The starting design is a 90-residue minibinder that rests a helix and a short strand against its target, the Fe2OG dioxygenase domain of wheat gibberellin 3-beta-dioxygenase 2-3.

Target sequence: MTATMHLNWYPKCPDPKRALGLIAHTDSGFFTFVLQSLVPGLQLFRHGPDRWVTVPAVPGAMVVNVGDLFQILTNGRFHSVYHRAVVNRESDRISLGYFLGP

Starting design: DDEEELLEAIKKFQKAVKEFYAELASAPDSKARAKAFQALFEVLDEFAKAFLKAMMSSNYGFEDDDGDVPEVFLIDLTEELPVKIETIEN

The two are predicted to dock like this:
Amino acid sequence: MTATMHLNWYPKCPDPKRALGLIAHTDSGFFTFVLQSLVPGLQLFRHGPDRWVTVPAVPGAMVVNVGDLFQILTNGRFHSVYHRAVVNRESDRISLGYFLGP
Amino acid sequence: DDEEELLEAIKKFQKAVKEFYAELASAPDSKARAKAFQALFEVLDEFAKAFLKAMMSSNYGFEDDDGDVPEVFLIDLTEELPVKIETIEN
């Protein structure tokens, strides 16, 4: 198995509606483990209602995204999450991503 | 079992996160910061492997009755709260 770590910095933005910190995508590996600052900005796309929902910035919580390989490995039992990062007007946002793959 | 191993890995990771923030707060230079990151990375790697093993075995009870499982989990890293793995609903 391989692992890659990304440190992401999303500067505050005067017009956050017109910018993305990171465009929408799925992750290719098994899981992505995200430690984020207390500033919300990670969003998930919920199929069905077809809308973006914000992952709460819970103190002391780590977010785990399901990736494409785990969806395949589990024959679709787990679904890879379509997600993006947004910016905000008030604060910079920092996140640490740990990508676990083959 | 795999669930017990995962819970132990979570506790070890919770401790490592606390130590990481303390090491960063007192780090005098970039070498000390790099060492703190390396220590955190090692424990996170152990936790990530334990998490994968637990999810492959389905021993940790996070499925619902309909077979729907979360696309994203929230894992509480604080010592003050029970370990939770939850779906994000909003």

Nothing here has been tested at the bench: the structures, like all effects on binding, are a model's predictions.

The binder's second helix covers a largely nonpolar surface that includes target Phe31, Phe33, Leu96 and Tyr98. Binder Glu71, Phe73, Ile75 and Leu77 run alongside target Val66, Val64, Met62 and Gly60, pairing through backbone hydrogen bonds. Each trial makes replacements in the parent, the best design so far, and is compared with it.

Trial 1 combines I75A and I88F and scores below the parent. In the parent, binder Ile75 lies against target Val64, and loop residue Ile88 against target Leu44 and Val55. Alanine removes nonpolar surface and phenylalanine adds bulk, but the variant cannot be placed reliably, so the cause is uncertain.

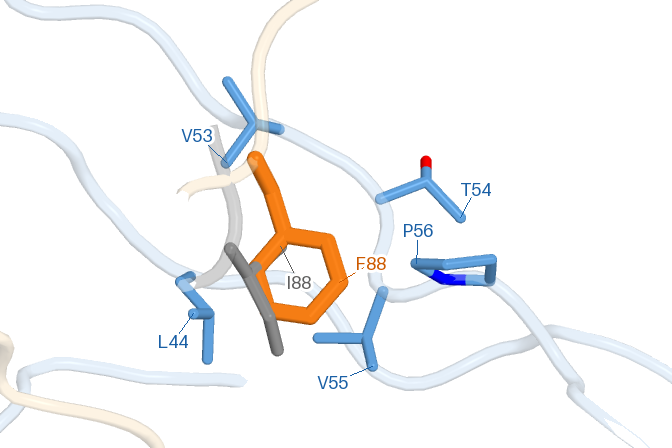
I88F near target Leu44, Val53 and Val55, with the old side chain gray, the new one orange and target residues blue. These views use one predicted model apiece and draw its polar contacts as dashes; the text follows the consensus of the predictions, so the two can differ.

With M55N, E63F and E71D, trial 2 underperforms badly in silico and has no dependable pose. Asparagine puts a polar group where helical Met55 covered target Phe31 and Phe70. In the binder's loop, phenylalanine cannot keep Glu63's salt bridge to target Arg77, and aspartate shortens a side chain that lay against target His79 and Val81.

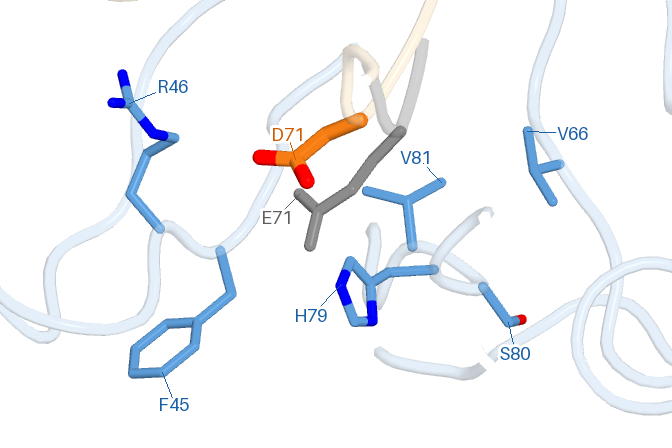
E71D with target Arg46, Val66, His79 and Val81.

A48I and N90Q, in trial 3, score far below the parent. Binder Ala48 fits against target Phe33 and Tyr98, whereas terminal Asn90 only grazes the target. Crowding by isoleucine is plausible, although no trustworthy pose confirms it.

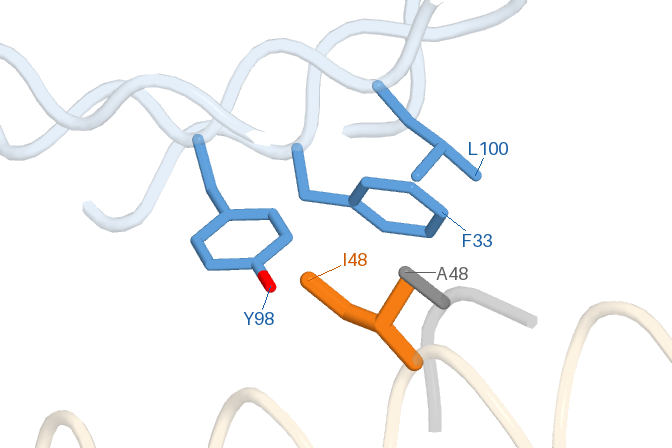
A48I with target Phe33, Tyr98 and Leu100.

Trial 4, F37W with V69P, outperforms the parent in silico, and both replacements are carried forward. Helical Trp37 touches target Leu96, as phenylalanine did. In the loop, Pro69 keeps valine's contact with target Phe78 and adds His79, while binder Pro70 gains packing on that Phe78 and a backbone hydrogen bond to that His79. Proline restricts the backbone and may steady the loop, though its effect is not isolated.

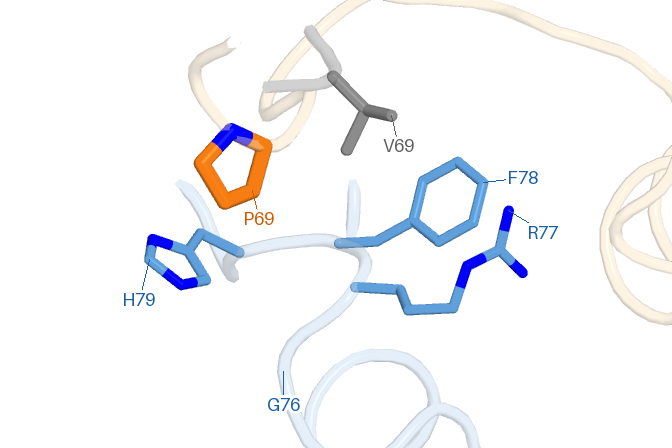
V69P with target Arg77, Phe78 and His79.

Trial 5 introduces F51I, P69T and E89G and scores far below the parent, with no reliable placement. Binder Phe51 had nestled among target Phe31, Phe33 and Val64, where isoleucine offers less surface. Threonine and glycine may also loosen the binder's loops, although Glu89 had only brushed target Val53.

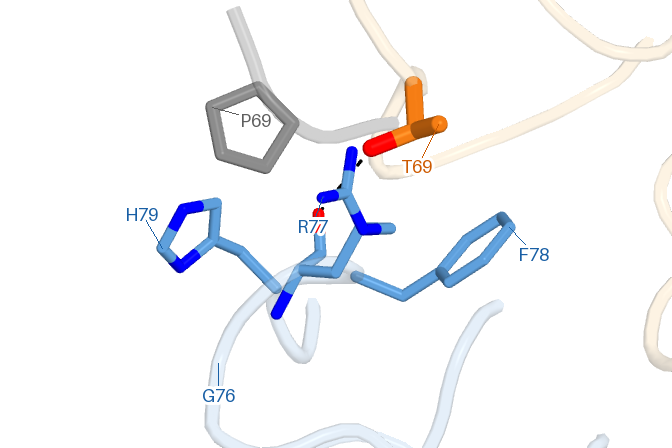
P69T with target Arg77, Phe78 and His79.

The pair E71L and V72N makes trial 6 underperform by a wide margin in silico. Binder Glu71 had formed a salt bridge with target Arg46 and a backbone bond with Val66; leucine merely rests against the arginine. Asn72 retains valine's contact with target Leu44 and adds a hydrogen bond to Asn65, but the binder's prolines lose their hold on target His79. The entrance to the strand appears disturbed.

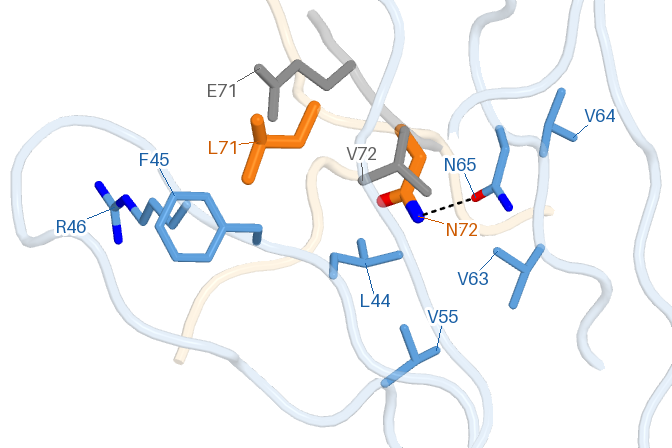
E71L and V72N with target Leu44, Arg46 and Asn65.

In trial 7, L44I and I75T score far below the parent and leave the pose uncertain. Binder Leu44 had touched target Tyr98, and isoleucine changes its shape while staying nonpolar. Threonine, smaller and more polar than binder Ile75, may suit neighboring target Val64 poorly.

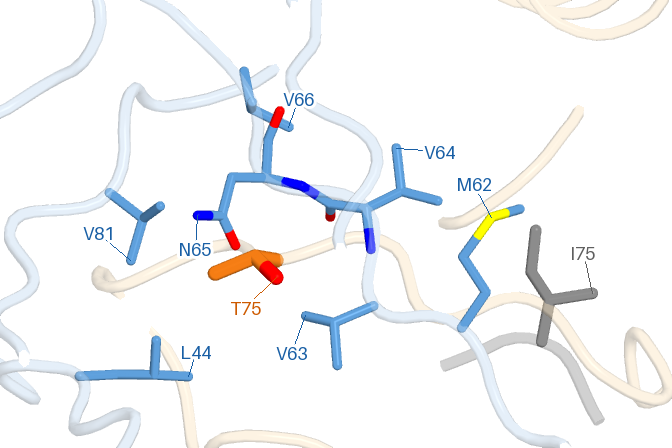
I75T with target Met62, Val63 and Val64, the variant laid onto the parent's pose.

Trial 8 pairs F13A with F47Y and underperforms severely in silico. The original rings, one from each binder helix, both meet target Met62, and Phe47 also meets target Phe33. Removing one ring and adding a hydroxyl to the other may spoil this nonpolar cluster, but no dependable pose emerges.

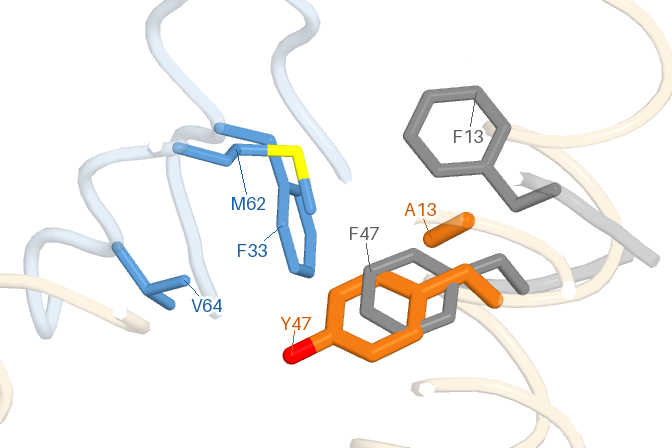
F13A and F47Y with target Phe33, Met62 and Val64.

W37F, P69V and P70E score far below the parent in trial 9, which undoes the trial 4 replacements and removes a further proline. Binder Phe37 touches target Met5 and Leu7 in place of Leu96, and binder Phe41 and Ile88 lose packing. Yet Val69 and Glu70 preserve the loop's contacts with target Phe78 and His79. Greater flexibility could matter, but the contacts do not settle it.

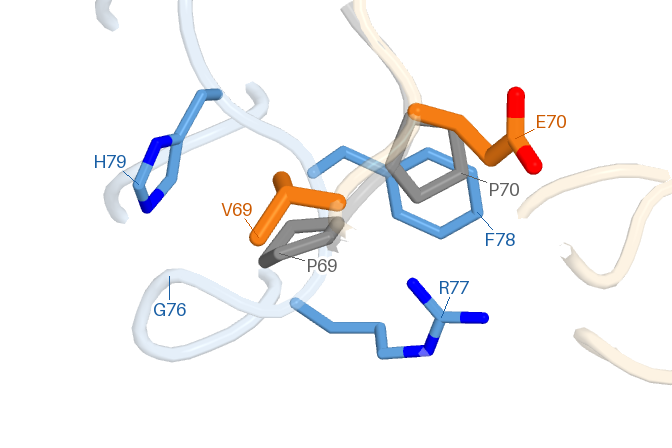
P69V and P70E with target Arg77, Phe78 and His79.

Trial 10, carrying L44Y, F73L and L74K, underperforms the parent in silico. Binder Tyr44 reaches beyond target Tyr98 to Met5, Met62 and Leu96, and hydrogen-bonds to the backbone of target Phe33. On the binder's strand, Lys74 still touches target Ala61, but Leu73 loses the ring's packing on target Val64 and Phe78. Extra contacts in one place need not improve the whole design.

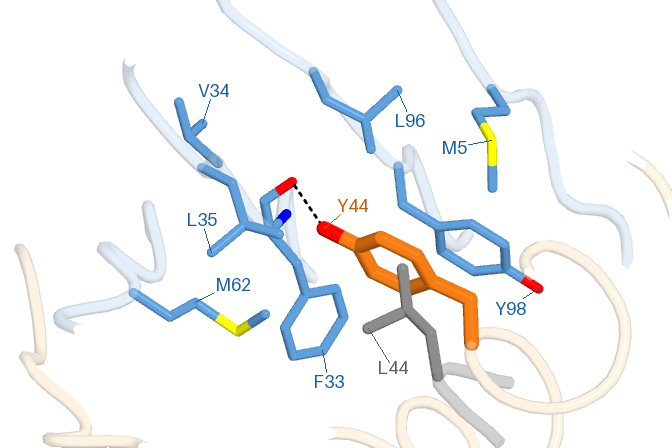
L44Y with target Met5, Phe33, Met62, Leu96 and Tyr98.

Trial 11 brings V17L, N59Y and V72A and scores above the parent, which it replaces. Binder positions 17 and 59 previously had no steady target contact. Now Leu17 grazes target Leu35, while Tyr59 lies against target Thr74 and Arg77 and hydrogen-bonds to the threonine's backbone. Ala72 gives up most of valine's contact with target Leu44, and binder Phe62 gains a backbone hydrogen bond to target Arg77. Better anchoring of the loop is one possible explanation.

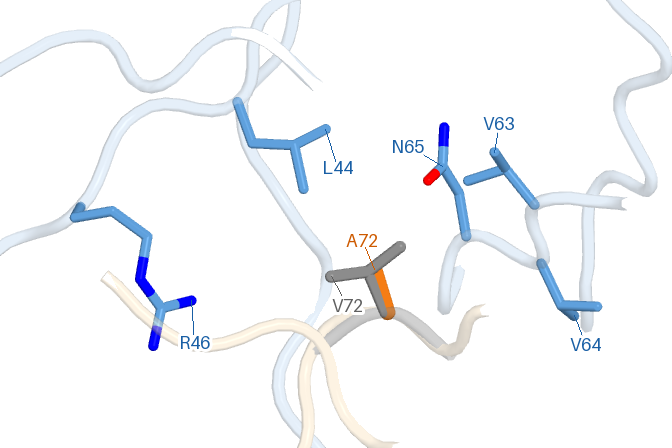
V72A with target Leu44, Val64 and Asn65.

With W37F, L44I and L52V, all in the second helix, trial 12 outperforms the parent in silico and becomes the new parent. Where tryptophan touched only target Leu96, Phe37 also settles among target Leu7, Leu35 to Ser37, Ile94 and Ser95. Ile44 adds target Met62 and Leu96 to its Tyr98 contact. Val52 keeps target Phe31 and Leu100 and gains Phe33, but releases Met1, Phe30 and Phe70. The first helix also engages, with binder Phe20 on target Leu35 and Tyr21 hydrogen-bonded to the backbone of target Gly60.

These replacements may let the helices seat more closely together on the target. W37F and L44I each appeared earlier in a variant that scored far below its parent, so a combination's result is no verdict on each member.

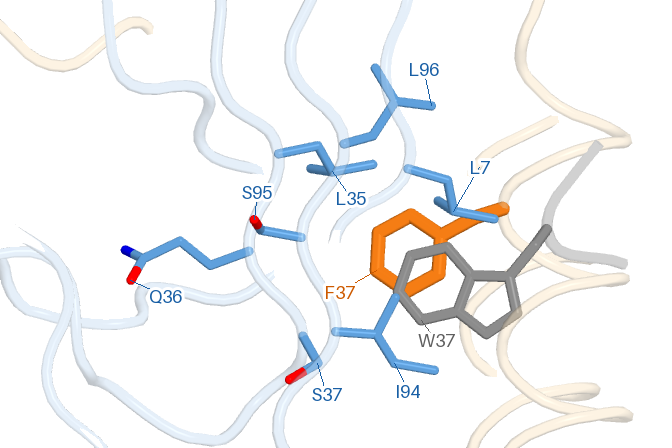
W37F with target Leu7, Leu35, Ile94 and Leu96, the old binder laid onto the new pose.

D45H and I75V leave trial 13 scoring far below the parent. His45 preserves the aspartate's hydrogen bond to target Tyr98, though without its negative charge. Val75 keeps its backbone pairing but no longer packs against target Val64, and binder Ser30 loses a hydrogen bond to target Asp92. Even one missing methyl group on the strand may matter, although histidine could equally be responsible.

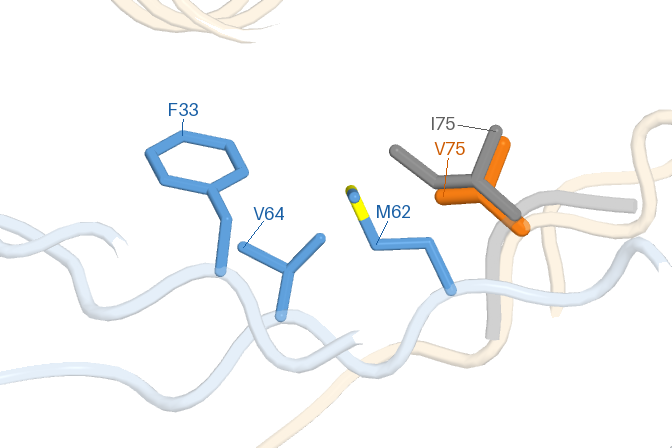
I75V with target Phe33, Met62 and Val64.

Trial 14 tests K49Q and D64Q and scores about level with the parent, so neither is kept. Both binder positions had little target contact. Helical Gln49 now hydrogen-bonds to target Tyr98, and the loop's Gln64 makes a backbone hydrogen bond to target Arg77, while binder Phe62 leaves target Phe78. The added bonds bring no net predicted benefit.

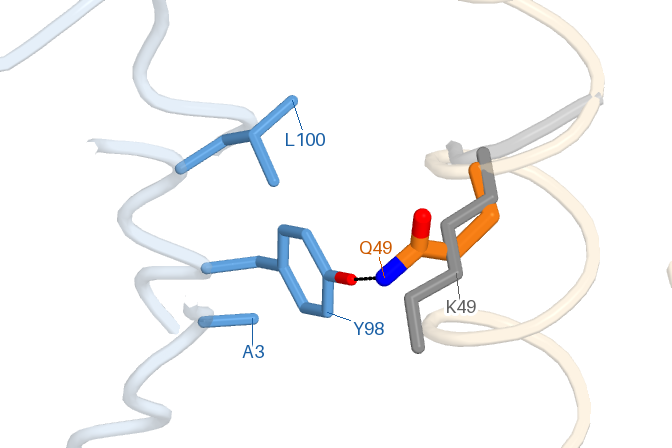
K49Q with target Ala3, Tyr98 and Leu100.

For F37W, I44A and P70I, trial 15 shows a steep underperformance in silico and no reliable pose. Tryptophan may be too large for the site Phe37 now occupies, and alanine offers less surface to target Met62, Leu96 and Tyr98. Binder Pro70 only brushed the target but may have shaped the loop.

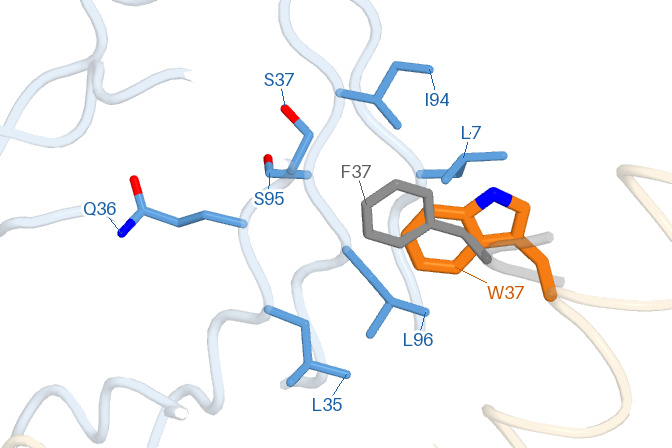
F37W with target Leu7, Leu35, Ile94 and Leu96.

Trial 16 joins I44A to A48Y and scores far below the parent. Binder Ala44 retains only target Tyr98, while Tyr48 spreads across target Phe30, Phe31, Phe33 and Tyr98 to Leu100, adding hydrogen bonds to the backbone. The pose shifts, and binder Phe20 and Tyr21 lose contacts. The large ring may prop the binder out of position.

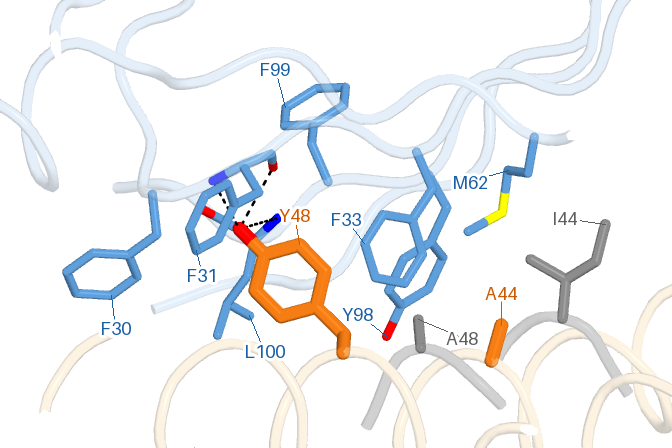
I44A and A48Y with target Phe31, Phe33, Tyr98 and Leu100.

Combining D45H with A48Y, trial 17 underperforms heavily in silico. His45 keeps its bond to target Tyr98, and Tyr48 extends beyond alanine's reach to target Phe30, Phe31 and Leu100. Binder Phe20 and Tyr21 lose the same contacts even with Ile44 intact, strengthening the suspicion that position 48 has little spare room.

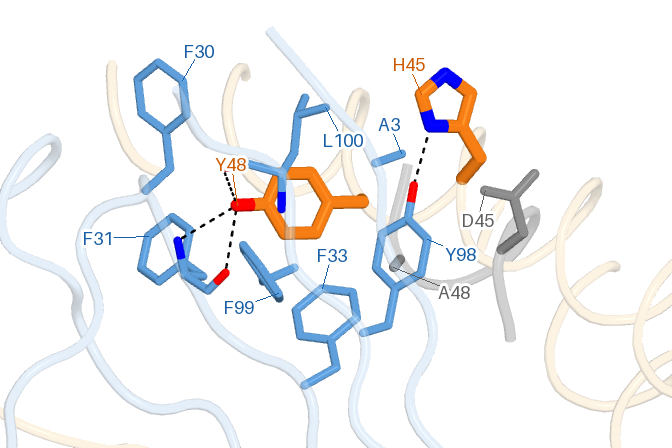
D45H and A48Y with target Phe31, Phe33, Tyr98 and Leu100.

In trial 18, F37W, D45H and F73M score far below the parent. Met73 maintains the strand's contacts with target Val64, and His45 hydrogen-bonds to target Tyr98 without packing against it. Trp37 touches target Met5, Leu7 and Leu96 but loses Leu35 to Ser37, Ile94 and Ser95, and binder Phe20 and Tyr21 again lose contacts. Tryptophan, acceptable in the earlier arrangement, seems ill suited to this one.

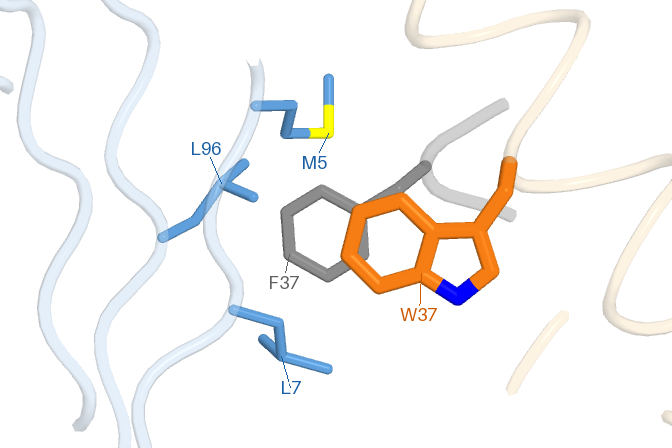
F37W with target Met5, Leu7 and Leu96, the old binder laid onto the new pose.

The best design overall comes from trial 12. It scores far above the start, has a confidently predicted interface, and carries V17L, L44I, L52V, N59Y, V69P and V72A.

Final design: DDEEELLEAIKKFQKALKEFYAELASAPDSKARAKAFQALFEVIDEFAKAFVKAMMSSYYGFEDDDGDPPEAFLIDLTEELPVKIETIEN

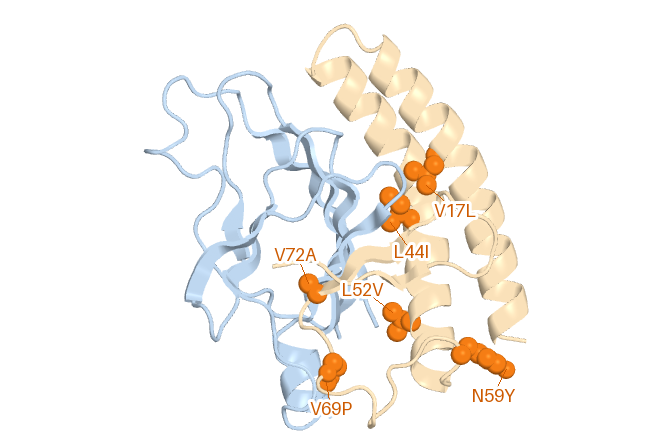
The final complex, with the target pale blue, the binder pale orange and side chains that differ from the start as orange spheres.

The predictions favor a closely fitted nonpolar helical face, although no replacement was tried alone. On the binder, that means phenylalanine at 37 beside target Leu35 and Leu96, medium aliphatic side chains at 44 and 52, and alanine at 48 against target Phe33 and Tyr98. Binder Phe13, Phe47 and Phe51 supply rings around target Met62 and Phe33, Phe20 and Tyr21 extend the interface, and Asp45 hydrogen-bonds to target Tyr98.

They also favor an intact strand pairing, with binder Phe73 and Ile75 covering target Val64, preceded by prolines at 69 and 70, glutamate at 71 and a small residue at 72. The changes to be wary of are bulk at 48, histidine at 45, alanine or tyrosine at 44, anything smaller than isoleucine at 75, and tryptophan at 37 once both helices are seated.